Engineer: How does a minibinder grip a site where an exposed strand edge lies beside a helix mixing greasy and charged side chains? The target is a putative thioesterase superfamily protein from Bacillota.

Target: MSKVILSEVMMPSQTNPSGNVHGGELMKMMDSTAYAAARKYAKTNVVTARVDELEFHTPIMIGDLVTCTAEVIYVGHSSIEVAVNVEVEALDLGSSTPVHALSAYFTMVALDRNGRPRPVPPLKLETEEAKAAFEEGRKRHEMYHERKKMKQNKQ

Starting binder: EEEEEFVQDFEKDGMKMRITERIKRKGDKIISYKIYIELEYAPDFNPNNYKKTFDELIKEFFQ

Computed backbone of the complex, before any changes:
Amino acid sequence: MSKVILSEVMMPSQTNPSGNVHGGELMKMMDSTAYAAARKYAKTNVVTARVDELEFHTPIMIGDLVTCTAEVIYVGHSSIEVAVNVEVEALDLGSSTPVHALSAYFTMVALDRNGRPRPVPPLKLETEEAKAAFEEGRKRHEMYHERKKMKQNKQ
Amino acid sequence: EEEEEFVQDFEKDGMKMRITERIKRKGDKIISYKIYIELEYAPDFNPNNYKKTFDELIKEFFQ
Repeated sequence: MSKVILSEVMMPSQTNPSGNVHGGELMKMMDSTAYAAARKYAKTNVVTARVDELEFHTPIMIGDLVTCTAEVIYVGHSSIEVAVNVEVEALDLGSSTPVHALSAYFTMVALDRNGRPRPVPPLKLETEEAKAAFEEGRKRHEMYHERKKMKQNKQ
Repeated sequence: EEEEEFVQDFEKDGMKMRITERIKRKGDKIISYKIYIELEYAPDFNPNNYKKTFDELIKEFFQ
């Protein structure tokens, strides 16, 4: 299983004065969960190279249960793309239904003991859903590198 | 049908972070708000400091 789940109840120290959870706290949690998924997959140190398509859908408040789910969906030569989805559940009595709050794609790079990129194992694609997610990840990877190459050539 | 981009660059301890906010509007209504983050590491960056530095730069952006 290439999935990691982290849950936490939001505390007052993690919020703005208005009671909304700080975006930075959510990003710290998402990055930690993505790191765990990528580290578990690669069995070596990893670092984040980029975050794509971070979207906020629902505000998160003090006392909400926040659940981050991170899943490896694409691998390149030394890169691992992790889909991270955040659900929020208000823990009020009488009504509690998880709602999608945030999502993003984290691209991690696996590093050897000297801090240099190293190869990662190929991802096993056993369902049509996994194959489709992998292809979308490949497109994101290729578009990013094409864009970066164009900027370097213009310099 | 309008698209705007806002870019901010942050740097600390050999980590460079570029954060791009992309906003799409239809009239007065925001129909898409997405954030993209790109990271680059100096040759002497210590990967053991990755998480601390990442968290510090992210906190700076969201404050």

Analyst: The binder pairs its third strand with that edge and lays its helix alongside. All structures and outcomes here are computed, not measured. Swapped residues are the binder's, and the partners they touch are the target's.

Engineer: Take I37M+K51M+F62Y+Q63G. I37 touches V51, K51 bonds to K28, D31 and S32, F62 covers G23, G24, M27 and F56, and Q63 is free. How does the favourability of binding change?

Analyst: It is predicted to fall sharply. M37 adds M27, but M51 loses the D31 salt bridge, and Y62 leaves M27 and F56. Either loss could contribute.

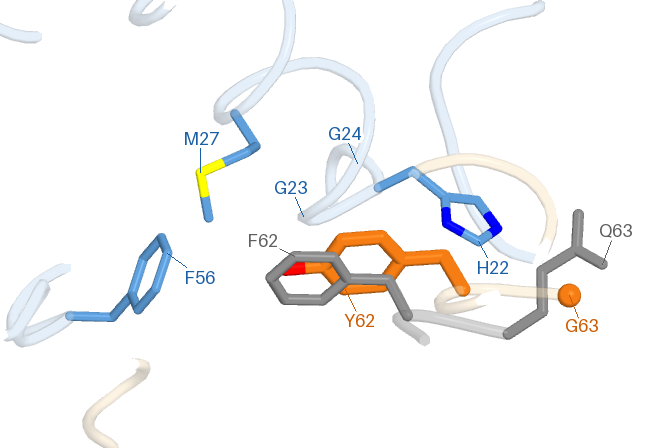
F62Y+Q63G by target H22, G23, G24, M27 and F56, with old side chains gray, new ones orange and target residues blue. The close-ups each come from a single predicted structure, whose polar contacts are dashed; some don't hold up in repeat predictions, and the text doesn't count them.

Engineer: How does I35K+I37S+E38K+F54P compare with the working design? The isoleucines pair with L54 and V51, E38 meets Y144, and F54 rests on D31.

Analyst: It probably does far worse, with no reliable placement. Losing greasy strand residues and putting proline in a helix are both plausible causes.

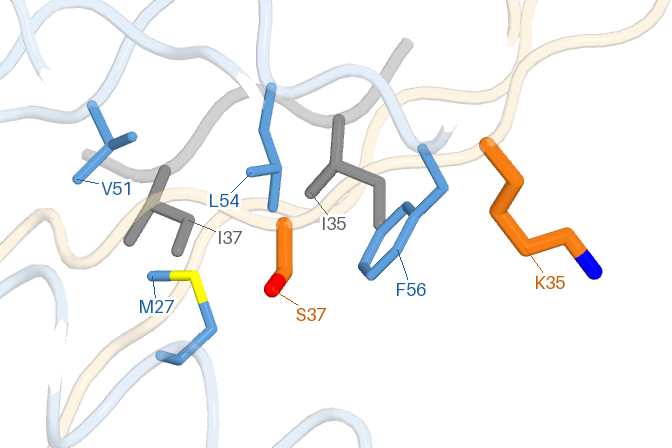
I35K+I37S overlaid on the earlier pose, near target M27, V51, L54 and F56.

Engineer: Y50 hydrogen-bonds to D31 and T48 and touches V47. Does Y50G weaken binding?

Analyst: No, predicted binding is about unchanged. Glycine keeps none of those contacts, so they seem dispensable here.

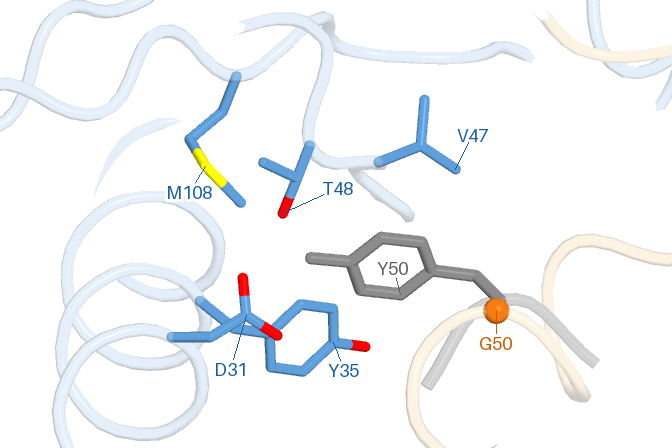
Y50G near target D31, Y35, V47 and T48.

Engineer: K34 forms salt bridges with E53 and E55, I35 pairs with L54, E40 is free, and Y41 bonds to T48's backbone. Is K34R+I35M+E40D+Y41F tighter, looser or the same?

Analyst: Much looser, in the prediction. Both bridges and the T48 bond vanish, and M35 pairs with E53 instead, suggesting a slipped strand.

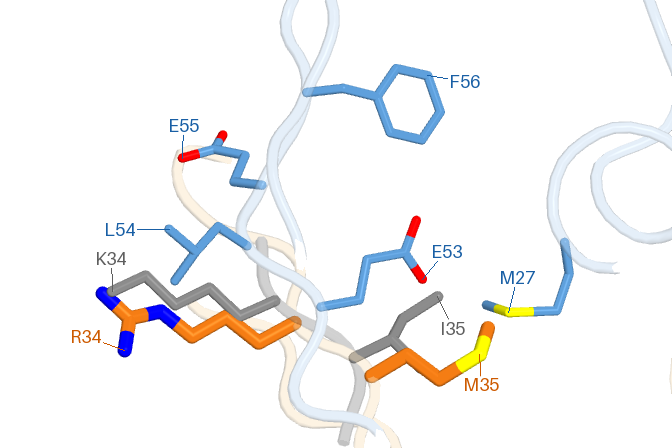
K34R+I35M near target E53, L54 and E55.

Engineer: What does I35V+P47F+D55Y+I58R do to favourability? I35 touches L54, P47 touches L111, D55 sits by K28 and D31, and I58 meets G24 and M27.

Analyst: The computed favourability drops. V35 keeps its pairing, F47 adds V47, Y55 bonds to E25, and R58 meets K28. The binder's K51 loses its D31 bridge, which may outweigh the gains.

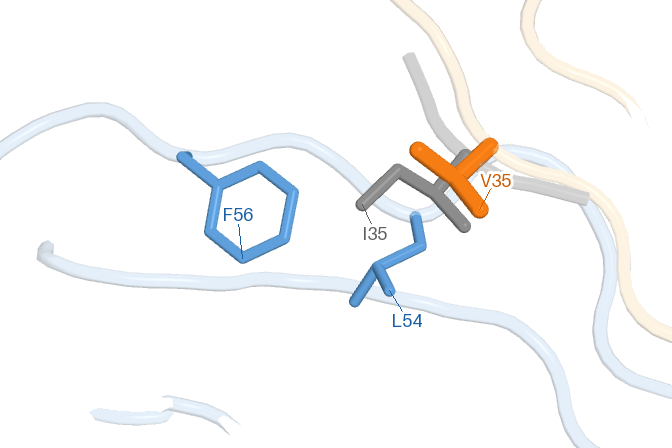
I35V beside target L54 and F56.

Engineer: How does I37W compare, replacing the isoleucine against V51?

Analyst: It probably underperforms badly. Tryptophan reaches M27 and L54, but the binder's K34 loses its E55 bridge and its F62 leaves F56. The bulk may displace neighbouring contacts.

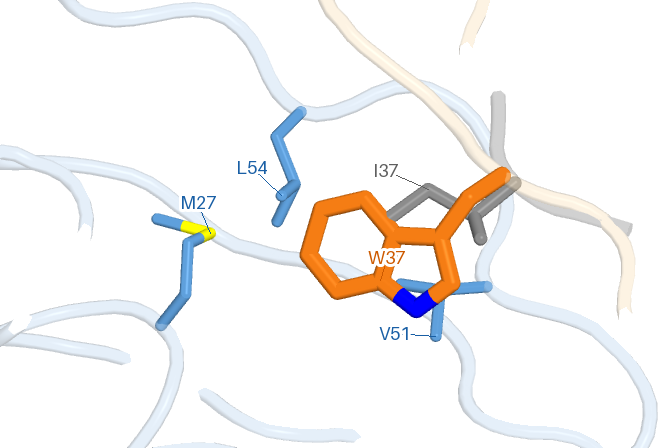
I37W among target M27, V51 and L54.

Engineer: E38 lies against Y144. Does E38D make a weaker binder?

Analyst: No, a stronger one is predicted, and this mutant becomes the working design. D38 only grazes A49, R50, Y144 and R147. A shorter acid may sit more comfortably near those arginines, though the contacts don't settle it.

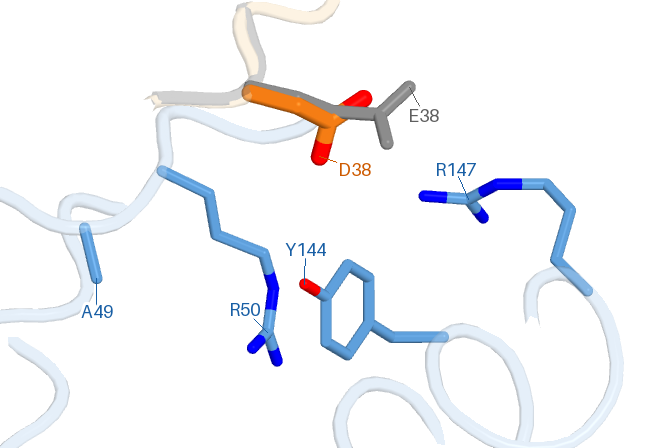
E38D near target A49, R50, Y144 and R147.

Engineer: And your verdict on D38W, replacing that lightly touching aspartate?

Analyst: Far looser, as modelled. W38 presses on R50 and K148, while the binder's K34 loses its E55 bridge. This basic patch seems to prefer a small acid to a large ring.

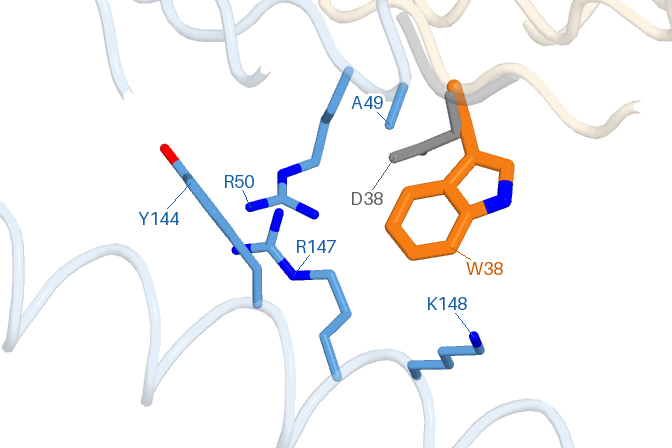
D38W near target R50, R147 and K148.

Engineer: K34 now bridges to E55. How does K34R alone affect favourability?

Analyst: It is expected to fall steeply. Arginine keeps the bridge, although the binder's F62 loses M27. The contacts leave so large a drop unexplained.

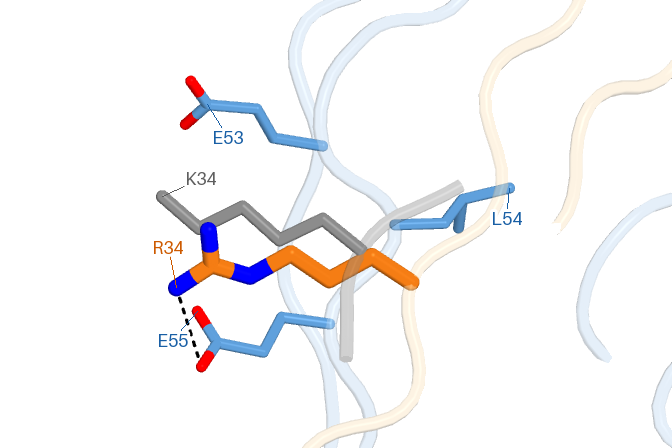
K34R beside target E53, L54 and E55.

Engineer: Y36 lies over D52 and E53. How does Y36W measure up?

Analyst: It probably falls short of the working design. Tryptophan keeps both partners, but the binder's K34 loses its E55 bridge, perhaps disturbed by the larger ring.

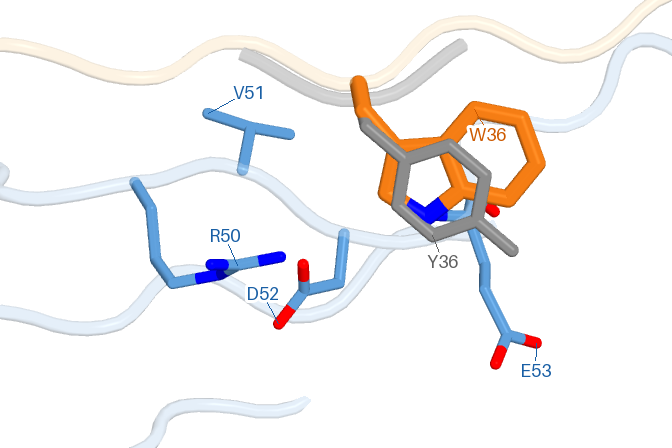
Y36W near target D52 and E53.

Engineer: Does K24R+K51R+D55M+K59F weaken binding? K24 and K59 have no steady partners, K51 bonds to K28, D31 and S32, and D55 touches K28 near D31.

Analyst: No, predicted binding strengthens, so all four swaps join the working design. R24 stays free, and R51 keeps D31 and S32 while adding Y35. M55 lies on M27, K28 and D31, and F59 covers H22, G24 and E25. Relieved acid repulsion and extra buried surface may both help, but no swap can be credited alone.

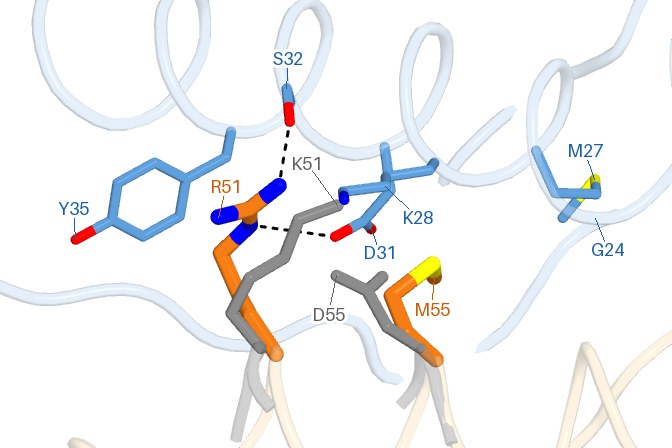
K51R+D55M near target M27, K28, D31, S32 and Y35.

Engineer: Y36 touches D52, E53 and R147, R51 bridges to D31, F54 meets D31 and T48, and F62 covers the patch around M27. What is the verdict on Y36W+R51K+F54R+F62Q?

Analyst: Much looser by prediction, without a dependable pose. Y36W is already unfavourable alone, and making two phenylalanines polar probably removes useful packing.

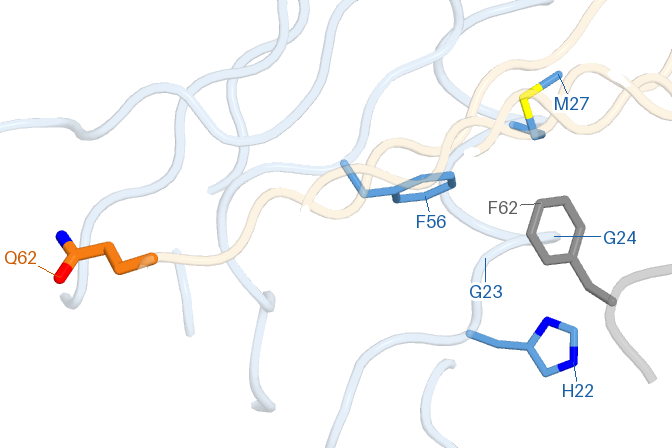
F62Q overlaid on the earlier pose, near target G23, G24, M27 and F56.

Engineer: I58 touches M27. What happens to favourability with I58T?

Analyst: It is essentially unaffected in the prediction, so I58 stays. Threonine still reaches M27, which may suffice, even though the binder's R51 loses its D31 bridge.

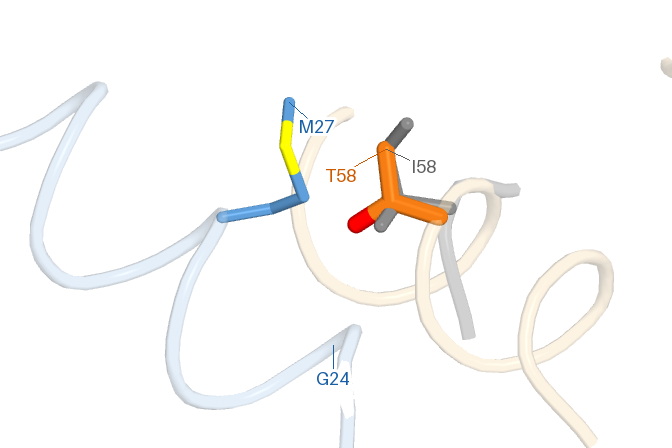
I58T near target G24 and M27.

Engineer: How does I37R fare, again replacing the partner of V51?

Analyst: Probably far worse, and no convincing pose emerges. A long, charged side chain likely suits this greasy spot poorly.

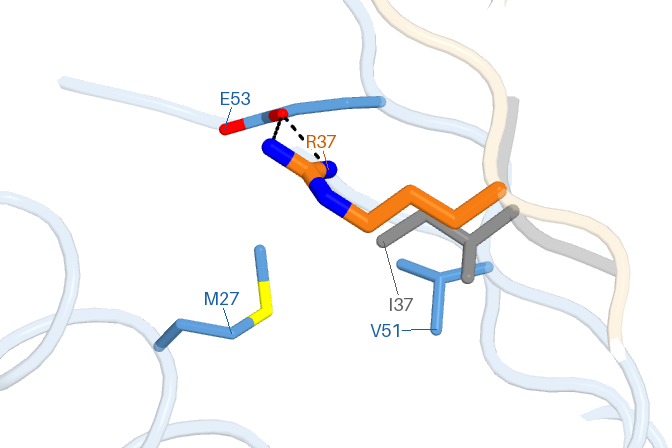
I37R overlaid on the earlier pose, near target M27, V51 and E53.

Engineer: R22 sits near the like-charged R147. Does R22L weaken binding?

Analyst: No, computed binding is about the same, and R22 stays. Leucine has no steady partner, so the repulsion it removes seems minor.

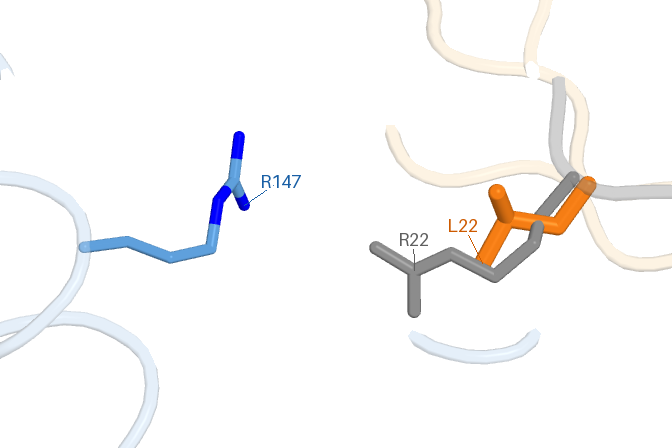
R22L near target R147.

Engineer: E5 is free, I35 pairs with L54, F54 touches D31 and T48, and F59 covers H22, G24 and E25. Is E5P+I35T+F54I+F59V tighter, looser or the same?

Analyst: Predicted to be far looser. T35 bonds to both E53 and L54, I54 keeps its partners, and V59 merely brushes G24. Lost aromatic coverage, a disturbed strand pairing or proline in the binder's first strand could each contribute.

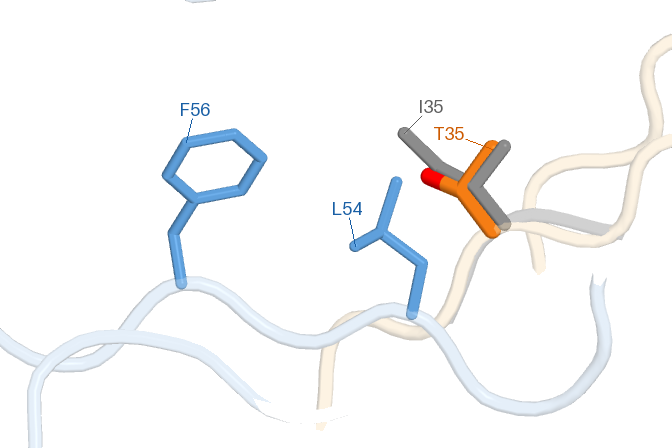
I35T beside target L54 and F56.

Engineer: Which design comes out best?

Analyst: The one carrying K24R+E38D+K51R+D55M+K59F, predicted to bind far better than the start, with a confidently modelled interface.

Final binder: EEEEEFVQDFEKDGMKMRITERIRRKGDKIISYKIYIDLEYAPDFNPNNYRKTFMELIFEFFQ

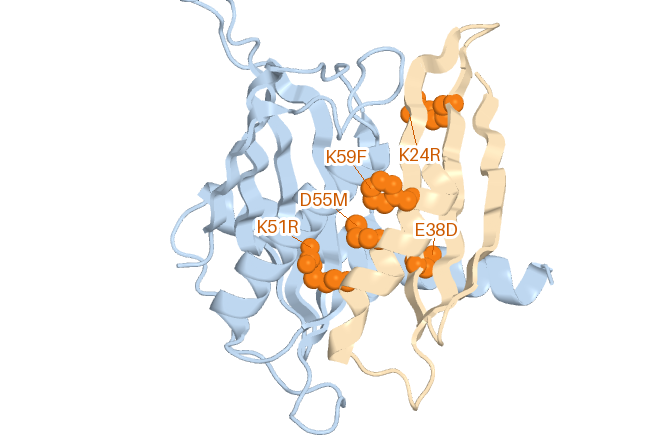
The final complex, with the target pale blue, the binder pale orange and changed side chains as orange spheres.

Engineer: So what does this target want?

Analyst: The predictions favour backbone pairing of binder I35, I37 and L39 with target L54, V51 and A49, with a compact, greasy side chain at 37. They prefer lysine at binder 34 facing E55, tyrosine at 36, and aspartate at 38, which bridges to R147 in the final model.

Along the binder's helix, they favour R51 by target D31, with F54, M55, F59 and F62 covering the target's helix, though that evidence comes from combined swaps. Binder positions 22, 50 and 58 each tolerate the swap tried alone. The predictions argue against tryptophan at 36, 37 or 38 and arginine at 34 or 37, even where the larger side chain touches more of the target.